# Stepwise edits to a nanobody against an HTH LytTR-type domain-containing protein

Target, an HTH LytTR-type domain-containing protein from Oscillatoriales: MNVKVLSIKPSQEPNSYEVLLSIGEDRQIFKFTTEVNQVGGRQLQTTQGERRFSDLFRFNQRVAMNVSKLVVKLHNKEAVELPADVGNFVTPEEAISQLKPIASSVQ

Starting binder, a nanobody numbered sequentially along its chain: EVQLVESGGGLVQAGGSLRLFCAASGFTLRNANVAWLRQAPGKRREWVALIISESYIRYADSVKDRFTISRDNAKNTVSLQMNSLKPEDTAIYFCARVNTDGEGLWGQGTQVTVSS

A model of the two together, with the target as the first chain:
Amino acid sequence: MNVKVLSIKPSQEPNSYEVLLSIGEDRQIFKFTTEVNQVGGRQLQTTQGERRFSDLFRFNQRVAMNVSKLVVKLHNKEAVELPADVGNFVTPEEAISQLKPIASSVQ
Amino acid sequence: EVQLVESGGGLVQAGGSLRLFCAASGFTLRNANVAWLRQAPGKRREWVALIISESYIRYADSVKDRFTISRDNAKNTVSLQMNSLKPEDTAIYFCARVNTDGEGLWGQGTQVTVSS
């Protein structure tokens, strides 16, 4: 199923955004939060989707990263062209229906 | 060394219940993606239940409303409560930890036999 970001809007909480996704024909809103933290004397900006998003995209890490990148761009007031195609989606249950064994050298 | 051990299998009459357990050693099942799989004689291994979080639990259609997956973080175990068992549920049951690449680690399995 194709995934697109349709809109990114500020939410009621600071540094938080409501992200409207199309997932095939379904539409869902997810909250994302952007934080700036000090790590080793550097400022790091991180963006994280709510648990409901991370659970749904657990086996689609590239798509999840692409969504987060668009949120970061909008938070930093960079130009974001929407709707944006962020890749293809496989449900967690579809992913495990084709589960592969871990090879003996995988730890 | 990481290891999963399934237990709780046995012989049960149709309409009965069993509870399977999956114990992990060498890693934590907290926040792990855990699936129960089964393999009947002459058939391919199939998934029956999945837990990603307390808010994301899924079941195969064949077992929906009869089976319940749950996680006990304090005991580092996952369980599968199986109710209203049918002869078609006869299989070896495996629990698997699934990484984000869709690869699974599972144990030797536990036999469930449902008699009419």

All structures and binding outcomes here are computational predictions, not measurements.

## Step 1: Gly102→Val

Gly102→Val, in the binder's CDR3, sharply reduces predicted binding. The glycine forms a backbone hydrogen bond with target Lys100, whereas the variant cannot be placed reliably on the target. A branched side chain may disturb the loop in this setting. The starting design remains the baseline.

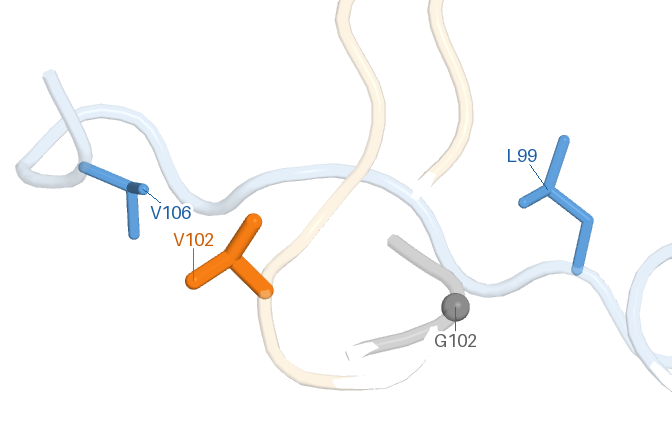
Gly102→Val overlaid on the baseline pose near target Leu99 and Val106, with the old residue in gray, the new in orange and the target in blue. Throughout, dashed lines are the polar contacts of just the one model drawn; the text counts only contacts that most of the models share.

## Step 2: Val98→Leu

With Val98→Leu in CDR3, predicted affinity decreases steeply. Valine sits against the hydrophobic target residues Phe59, Ile96 and Leu99. Leucine is equally nonpolar but yields no dependable binding pose, suggesting that this patch is sensitive to size and shape. Val98 stays.

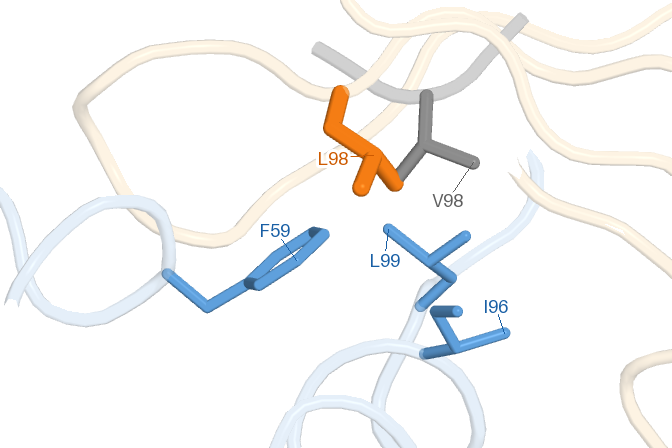
Val98→Leu beside target Phe59, Ile96 and Leu99.

## Step 3: Ser55→Lys + Tyr56→Phe

The CDR2 pair Ser55→Lys + Tyr56→Phe ranks far lower and is discarded. Binder Ser55 only grazes target Asp55, while Tyr56 rests against target Asp55, Leu56 and Pro92 and hydrogen-bonds to Glu93. Phenylalanine lacks the hydroxyl for that bond, but the variant's placement is uncertain and either edit could be responsible.

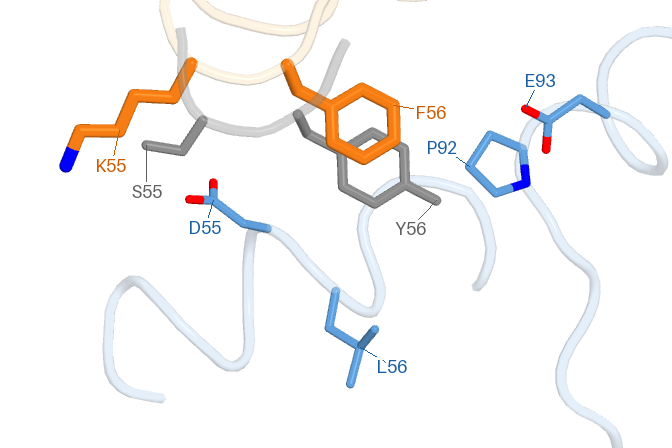
Ser55→Lys + Tyr56→Phe with target Asp55, Leu56, Pro92 and Glu93.

## Step 4: Gly102→Asp

Predicted binding is greatly reduced by Gly102→Asp. No reliable complex emerges in place of the one in which glycine bonds to the backbone of target Lys100. A carboxylate may be poorly suited to the neighborhood of target Leu99. The baseline is unchanged.

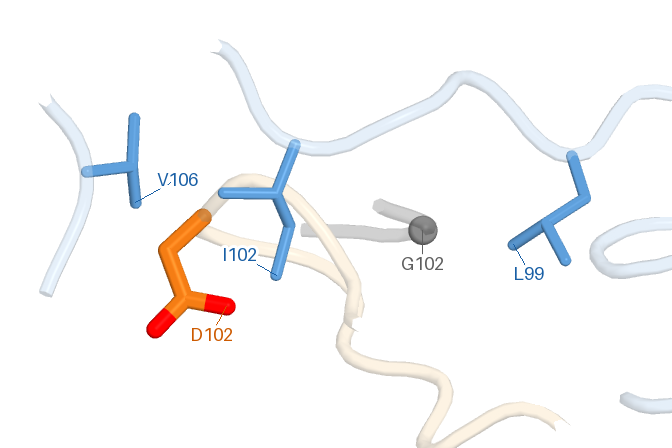
Gly102→Asp superimposed on the baseline pose near target Leu99, Ile102 and Val106.

## Step 5: Glu103→Trp

Glu103→Trp in CDR3 causes a large decrease in predicted affinity. The glutamate lies against target Ile102, which might seem to invite a hydrophobic replacement, yet the tryptophan variant finds no convincing pose. Its rigid ring may be too bulky here, and the edit is dropped.

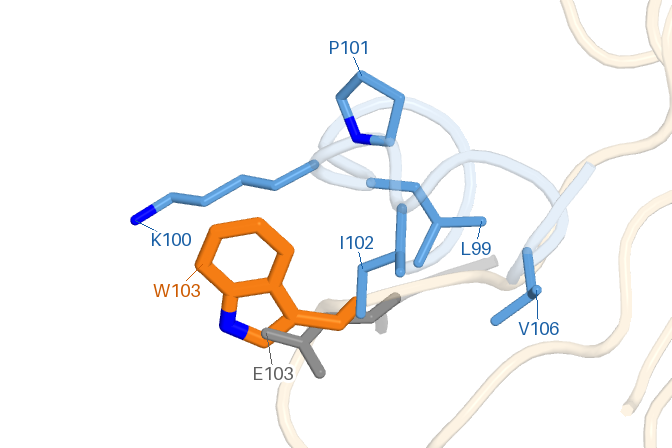
Glu103→Trp alongside target residues Leu99 to Ile102 and Val106.

## Step 6: Leu50→Ala + Thr100→Ser

Leu50→Ala + Thr100→Ser ranks well below the baseline, which is retained. In CDR2, Leu50 covers target Pro92 and Ile96, and in CDR3, Thr100 meets target Gln61. Both edits trim side chains that make contact, so lost packing plausibly accounts for the unresolved pose, though their effects cannot be separated.

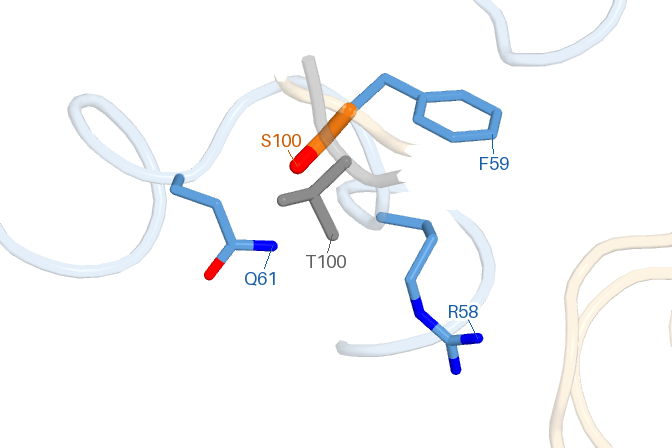
Thr100→Ser laid onto the baseline pose beside target Arg58, Phe59 and Gln61.

## Step 7: Ser55→Arg + Gly102→Ser

Predicted affinity falls heavily with Ser55→Arg + Gly102→Ser, and neither edit is kept. Arginine replaces a serine in marginal contact with target Asp55, and serine replaces the glycine bonded to target Lys100. Although arginine could in principle pair with the aspartate, the model gives no trustworthy arrangement that shows this.

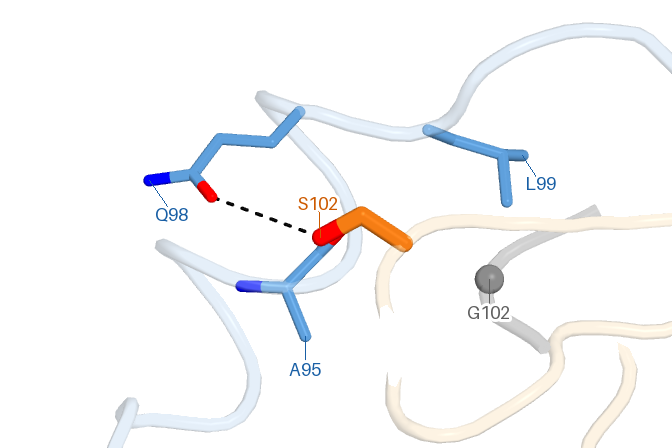
Gly102→Ser near target Ala95, Gln98 and Leu99.

## Step 8: Ile52→Phe + Ala96→Pro

Under Ile52→Phe + Ala96→Pro, predicted binding is severely reduced. Ile52 of CDR2 fits against target Asp55, Arg58 and Pro92, while Ala96, at the base of CDR3, just brushes target Leu99. The ring could crowd the first site, or proline could distort the strand leading into CDR3. The pose is too uncertain to tell, and the baseline stands.

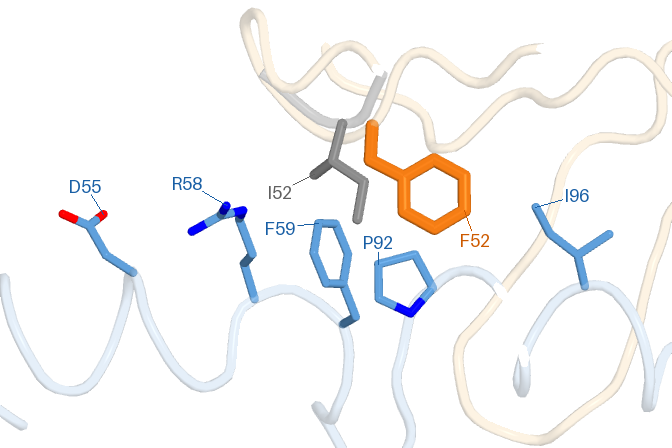
Ile52→Phe among target Asp55, Arg58, Phe59, Pro92 and Ile96.

## Step 9: Ser53→Asn

The CDR2 edit Ser53→Asn ranks much lower and is set aside. Serine hydrogen-bonds to target Asp55. Asparagine can also donate hydrogen bonds, but this variant has no well-defined position on the target, which suggests that the short reach of the hydroxyl matters.

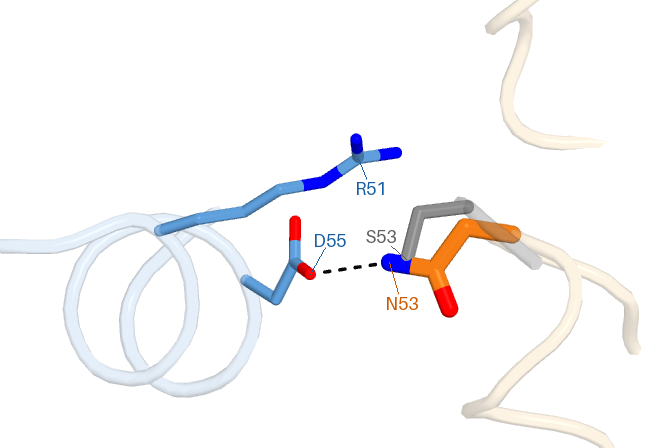
Ser53→Asn next to target Arg51 and Asp55.

## Step 10: Glu54→Pro

Glu54→Pro lowers predicted affinity dramatically and is not adopted. Binder Glu54 has no persistent contact with the target, so contacts do not explain why the pose becomes unreliable. Proline may reshape the CDR2 turn that presents Ser53 and Tyr56.

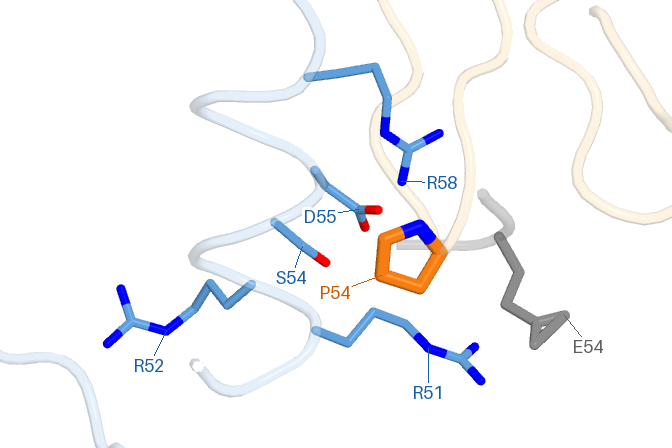
Glu54→Pro overlaid on the baseline pose near target Arg51, Arg52, Ser54, Asp55 and Arg58.

## Step 11: Gly104→Ala

With Gly104→Ala in CDR3, predicted binding is improved. The glycine forms backbone hydrogen bonds with target Lys100 and Ile102, whereas alanine instead leans against target Leu99. The bond between binder Gly102 and target Lys100 also disappears. The loop appears to settle differently, exchanging backbone pairing for nonpolar contact, so those bonds are evidently dispensable in the model. This variant becomes the baseline.

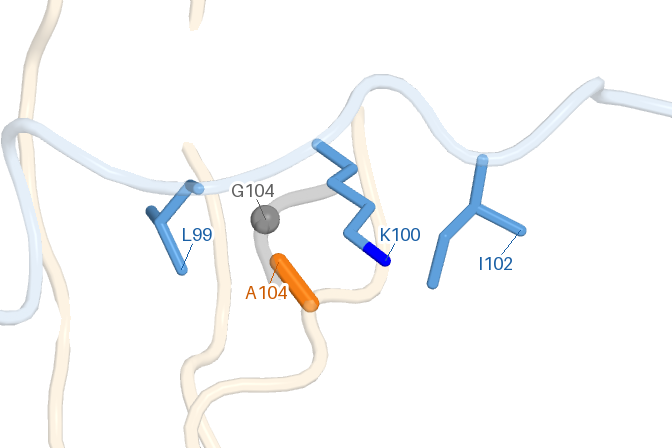
Gly104→Ala with target Leu99, Lys100 and Ile102.

## Step 12: Gly102→Val

On the Ala104 baseline, Gly102→Val again ranks far lower and is left out. Gly102 now makes only glancing contact with target Leu99, and the valine variant cannot be positioned with confidence. Because the bond to target Lys100 is already absent, its loss cannot explain this result.

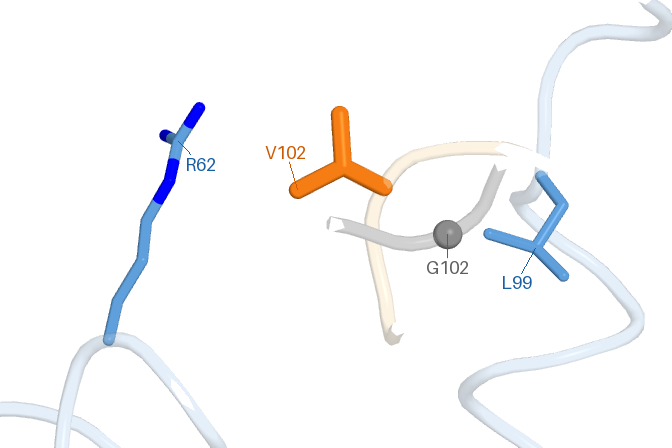
Gly102→Val in the vicinity of target Arg62 and Leu99.

## Step 13: Asn33→Leu

Predicted affinity decreases with Asn33→Leu in CDR1. Asparagine contacts target Arg58 and Phe59 and hydrogen-bonds to the arginine. Leucine keeps both contacts and reaches target Ile96, but cannot make the bond. Elsewhere, binder Asn31 gains hydrogen bonds to target Arg51 and Arg58, and binder Arg45 bonds to the backbone of target Lys100. These additions apparently do not compensate for losing a polar partner at position 33, so Asn33 is retained.

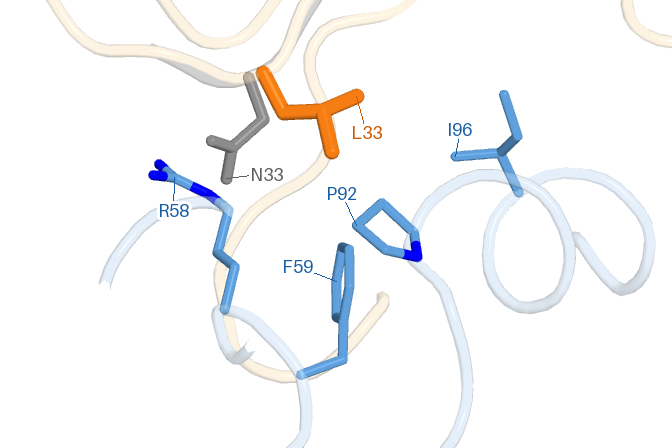
Asn33→Leu beside target Arg58, Phe59, Pro92 and Ile96.

## Step 14: Ile52→Val + Ser53→Arg

Ile52→Val + Ser53→Arg brings a large drop in predicted binding, and the baseline holds. Valine shortens the side chain lying against target Asp55, Arg58 and Pro92, while arginine removes the hydroxyl bonded to target Asp55. No credible pose remains. The result is consistent with a need for a small residue at position 53 but does not isolate it.

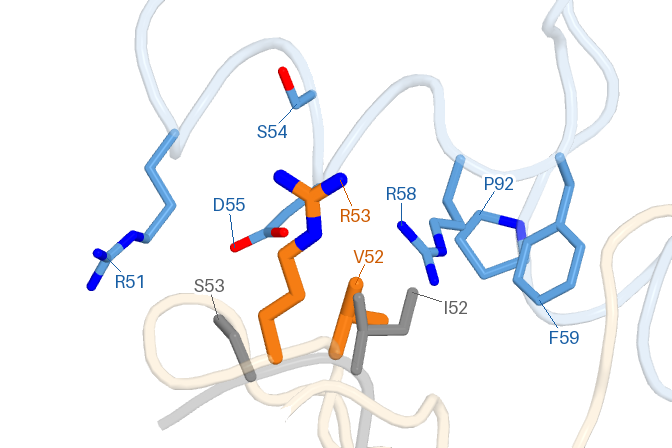
Ile52→Val + Ser53→Arg with target Arg51, Ser54, Asp55, Arg58, Phe59 and Pro92.

## Step 15: Tyr56→Asn + Arg58→Trp

The CDR2 combination Tyr56→Asn + Arg58→Trp ranks far below the baseline and is rejected. It removes the aromatic ring that spans target Asp55, Leu56 and Pro92, along with the salt bridge from binder Arg58 to target Glu93. Either loss might leave the binder without the stable placement it had.

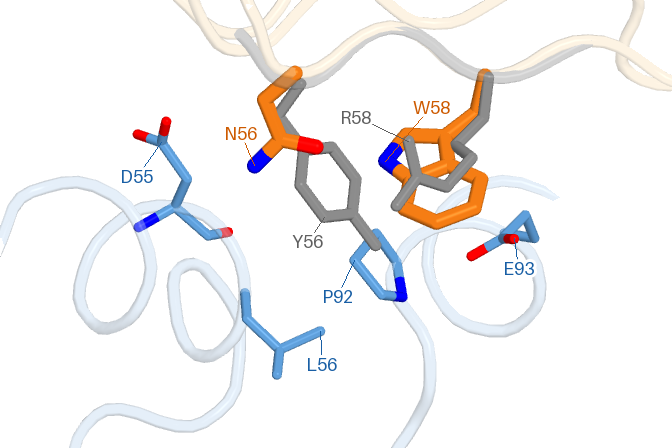
Tyr56→Asn + Arg58→Trp superimposed on the baseline pose near target Asp55, Leu56, Pro92 and Glu93.

## Step 16: Ser55→Glu + Gly102→Val

Predicted affinity increases with Ser55→Glu + Gly102→Val. Where serine skimmed target Asp55, glutamate lies against target Arg51, although it also brings a like charge close to that aspartate. Where glycine scarcely reached target Leu99, valine now meets target Phe59 and Ala95.

Step 12 tested the same valine on the same baseline, so Glu55 makes the difference between these two variants. Its charge may complement target Arg51 and help hold a pose in which valine finds a hydrophobic surface, though the contacts do not show how the sites are coupled. Glu55 is never tested alone, leaving the valine's contribution unknown. Both edits enter the baseline.

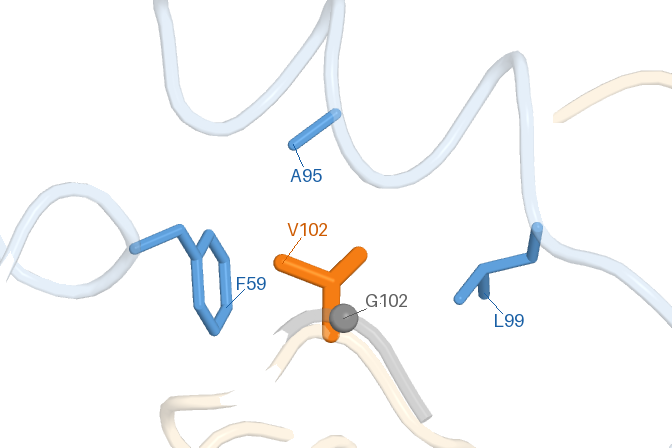
Gly102→Val with target Phe59, Ala95 and Leu99.

## Step 17: Tyr56→Trp + Arg58→Gln

Predicted binding is strongly reduced by Tyr56→Trp + Arg58→Gln, so both original residues stay. In the baseline, the two engage target Glu93, tyrosine through a hydrogen bond and arginine through a salt bridge. Tryptophan lacks the hydroxyl and glutamine the charge. The indeterminate pose may reflect weaker recognition of that glutamate, or the larger ring fitting poorly against target Leu56 and Pro92.

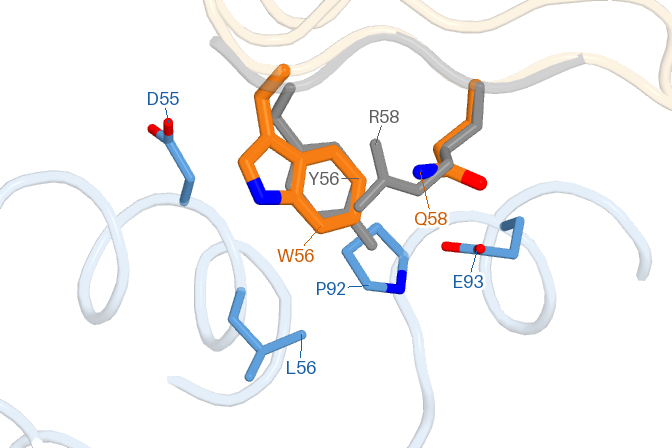
Tyr56→Trp + Arg58→Gln laid onto the baseline pose beside target Asp55, Leu56, Pro92 and Glu93.

## Step 18: Val98→Ile + Thr100→Asn

Val98→Ile + Thr100→Asn ranks much lower and is not carried forward. Binder Val98 contacts target Phe59 and Leu99, and Thr100 contacts target Gln61, but the variant has no dependable placement. As with leucine in step 2, a larger residue at position 98 may not fit, although the asparagine could also be the cause.

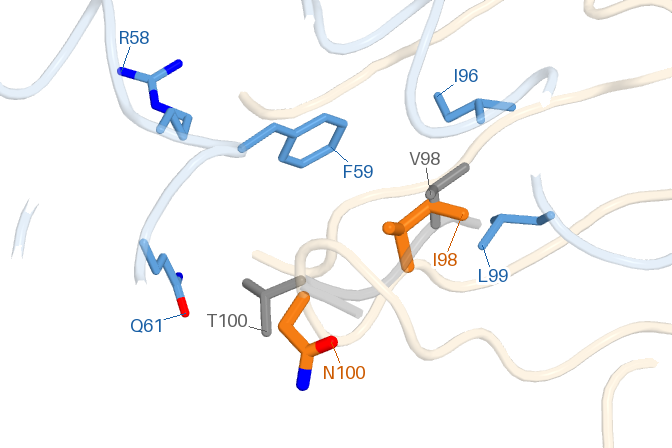
Val98→Ile + Thr100→Asn among target Arg58, Phe59, Gln61, Ile96 and Leu99.

## The resulting design

The best design comes from step 16 and carries Ser55→Glu + Gly102→Val + Gly104→Ala. It ranks far higher than the start, and its interface is predicted with moderate confidence.

Final sequence: EVQLVESGGGLVQAGGSLRLFCAASGFTLRNANVAWLRQAPGKRREWVALIISEEYIRYADSVKDRFTISRDNAKNTVSLQMNSLKPEDTAIYFCARVNTDVEALWGQGTQVTVSS

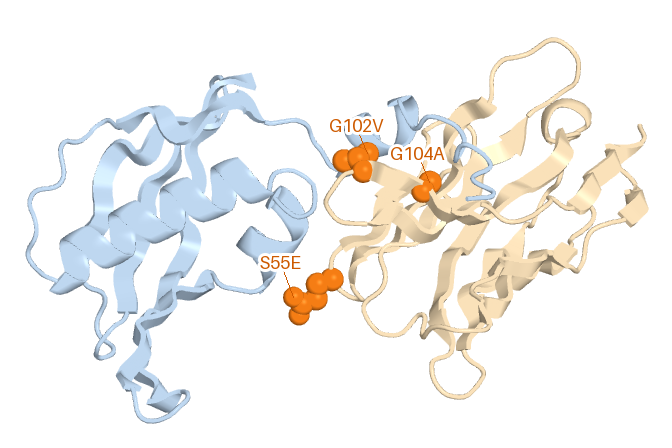
The whole final complex, with the target in pale blue, the binder in pale orange and the side chains that differ from the start as orange spheres.

## What the target wants from a binder

The predictions favor closely fitted nonpolar residues over target Phe59, Pro92, Ala95, Ile96 and Leu99. The binder supplies Leu50, Ile52, Val98, Val102 and Ala104, flanked by framework Trp47 and Trp106. Alanine is preferred to glycine at position 104, while valine at 102 is favored only in the company of Glu55.

Around this patch, the predictions favor polar partners for the target's charged residues. Binder Asn33 bonds to target Arg58, Ser53 bonds to target Asp55, Tyr56 and Arg58 engage target Glu93, and Glu55 lies against target Arg51. Binder Thr100 adds contact with target Gln61. Support for positions 50, 52, 56, 58 and 100 rests on contacts and paired edits only.

The model disfavors extra bulk at binder positions 53, 98 and 103, proline at 54, leucine at 33, and aspartate at 102 in the starting design. Positive charge at 55 appears only in pairs that rank far lower. Most of these variants lack a reliable pose, so the reasons remain inferences, and an edit disfavored alone may still be accepted in combination.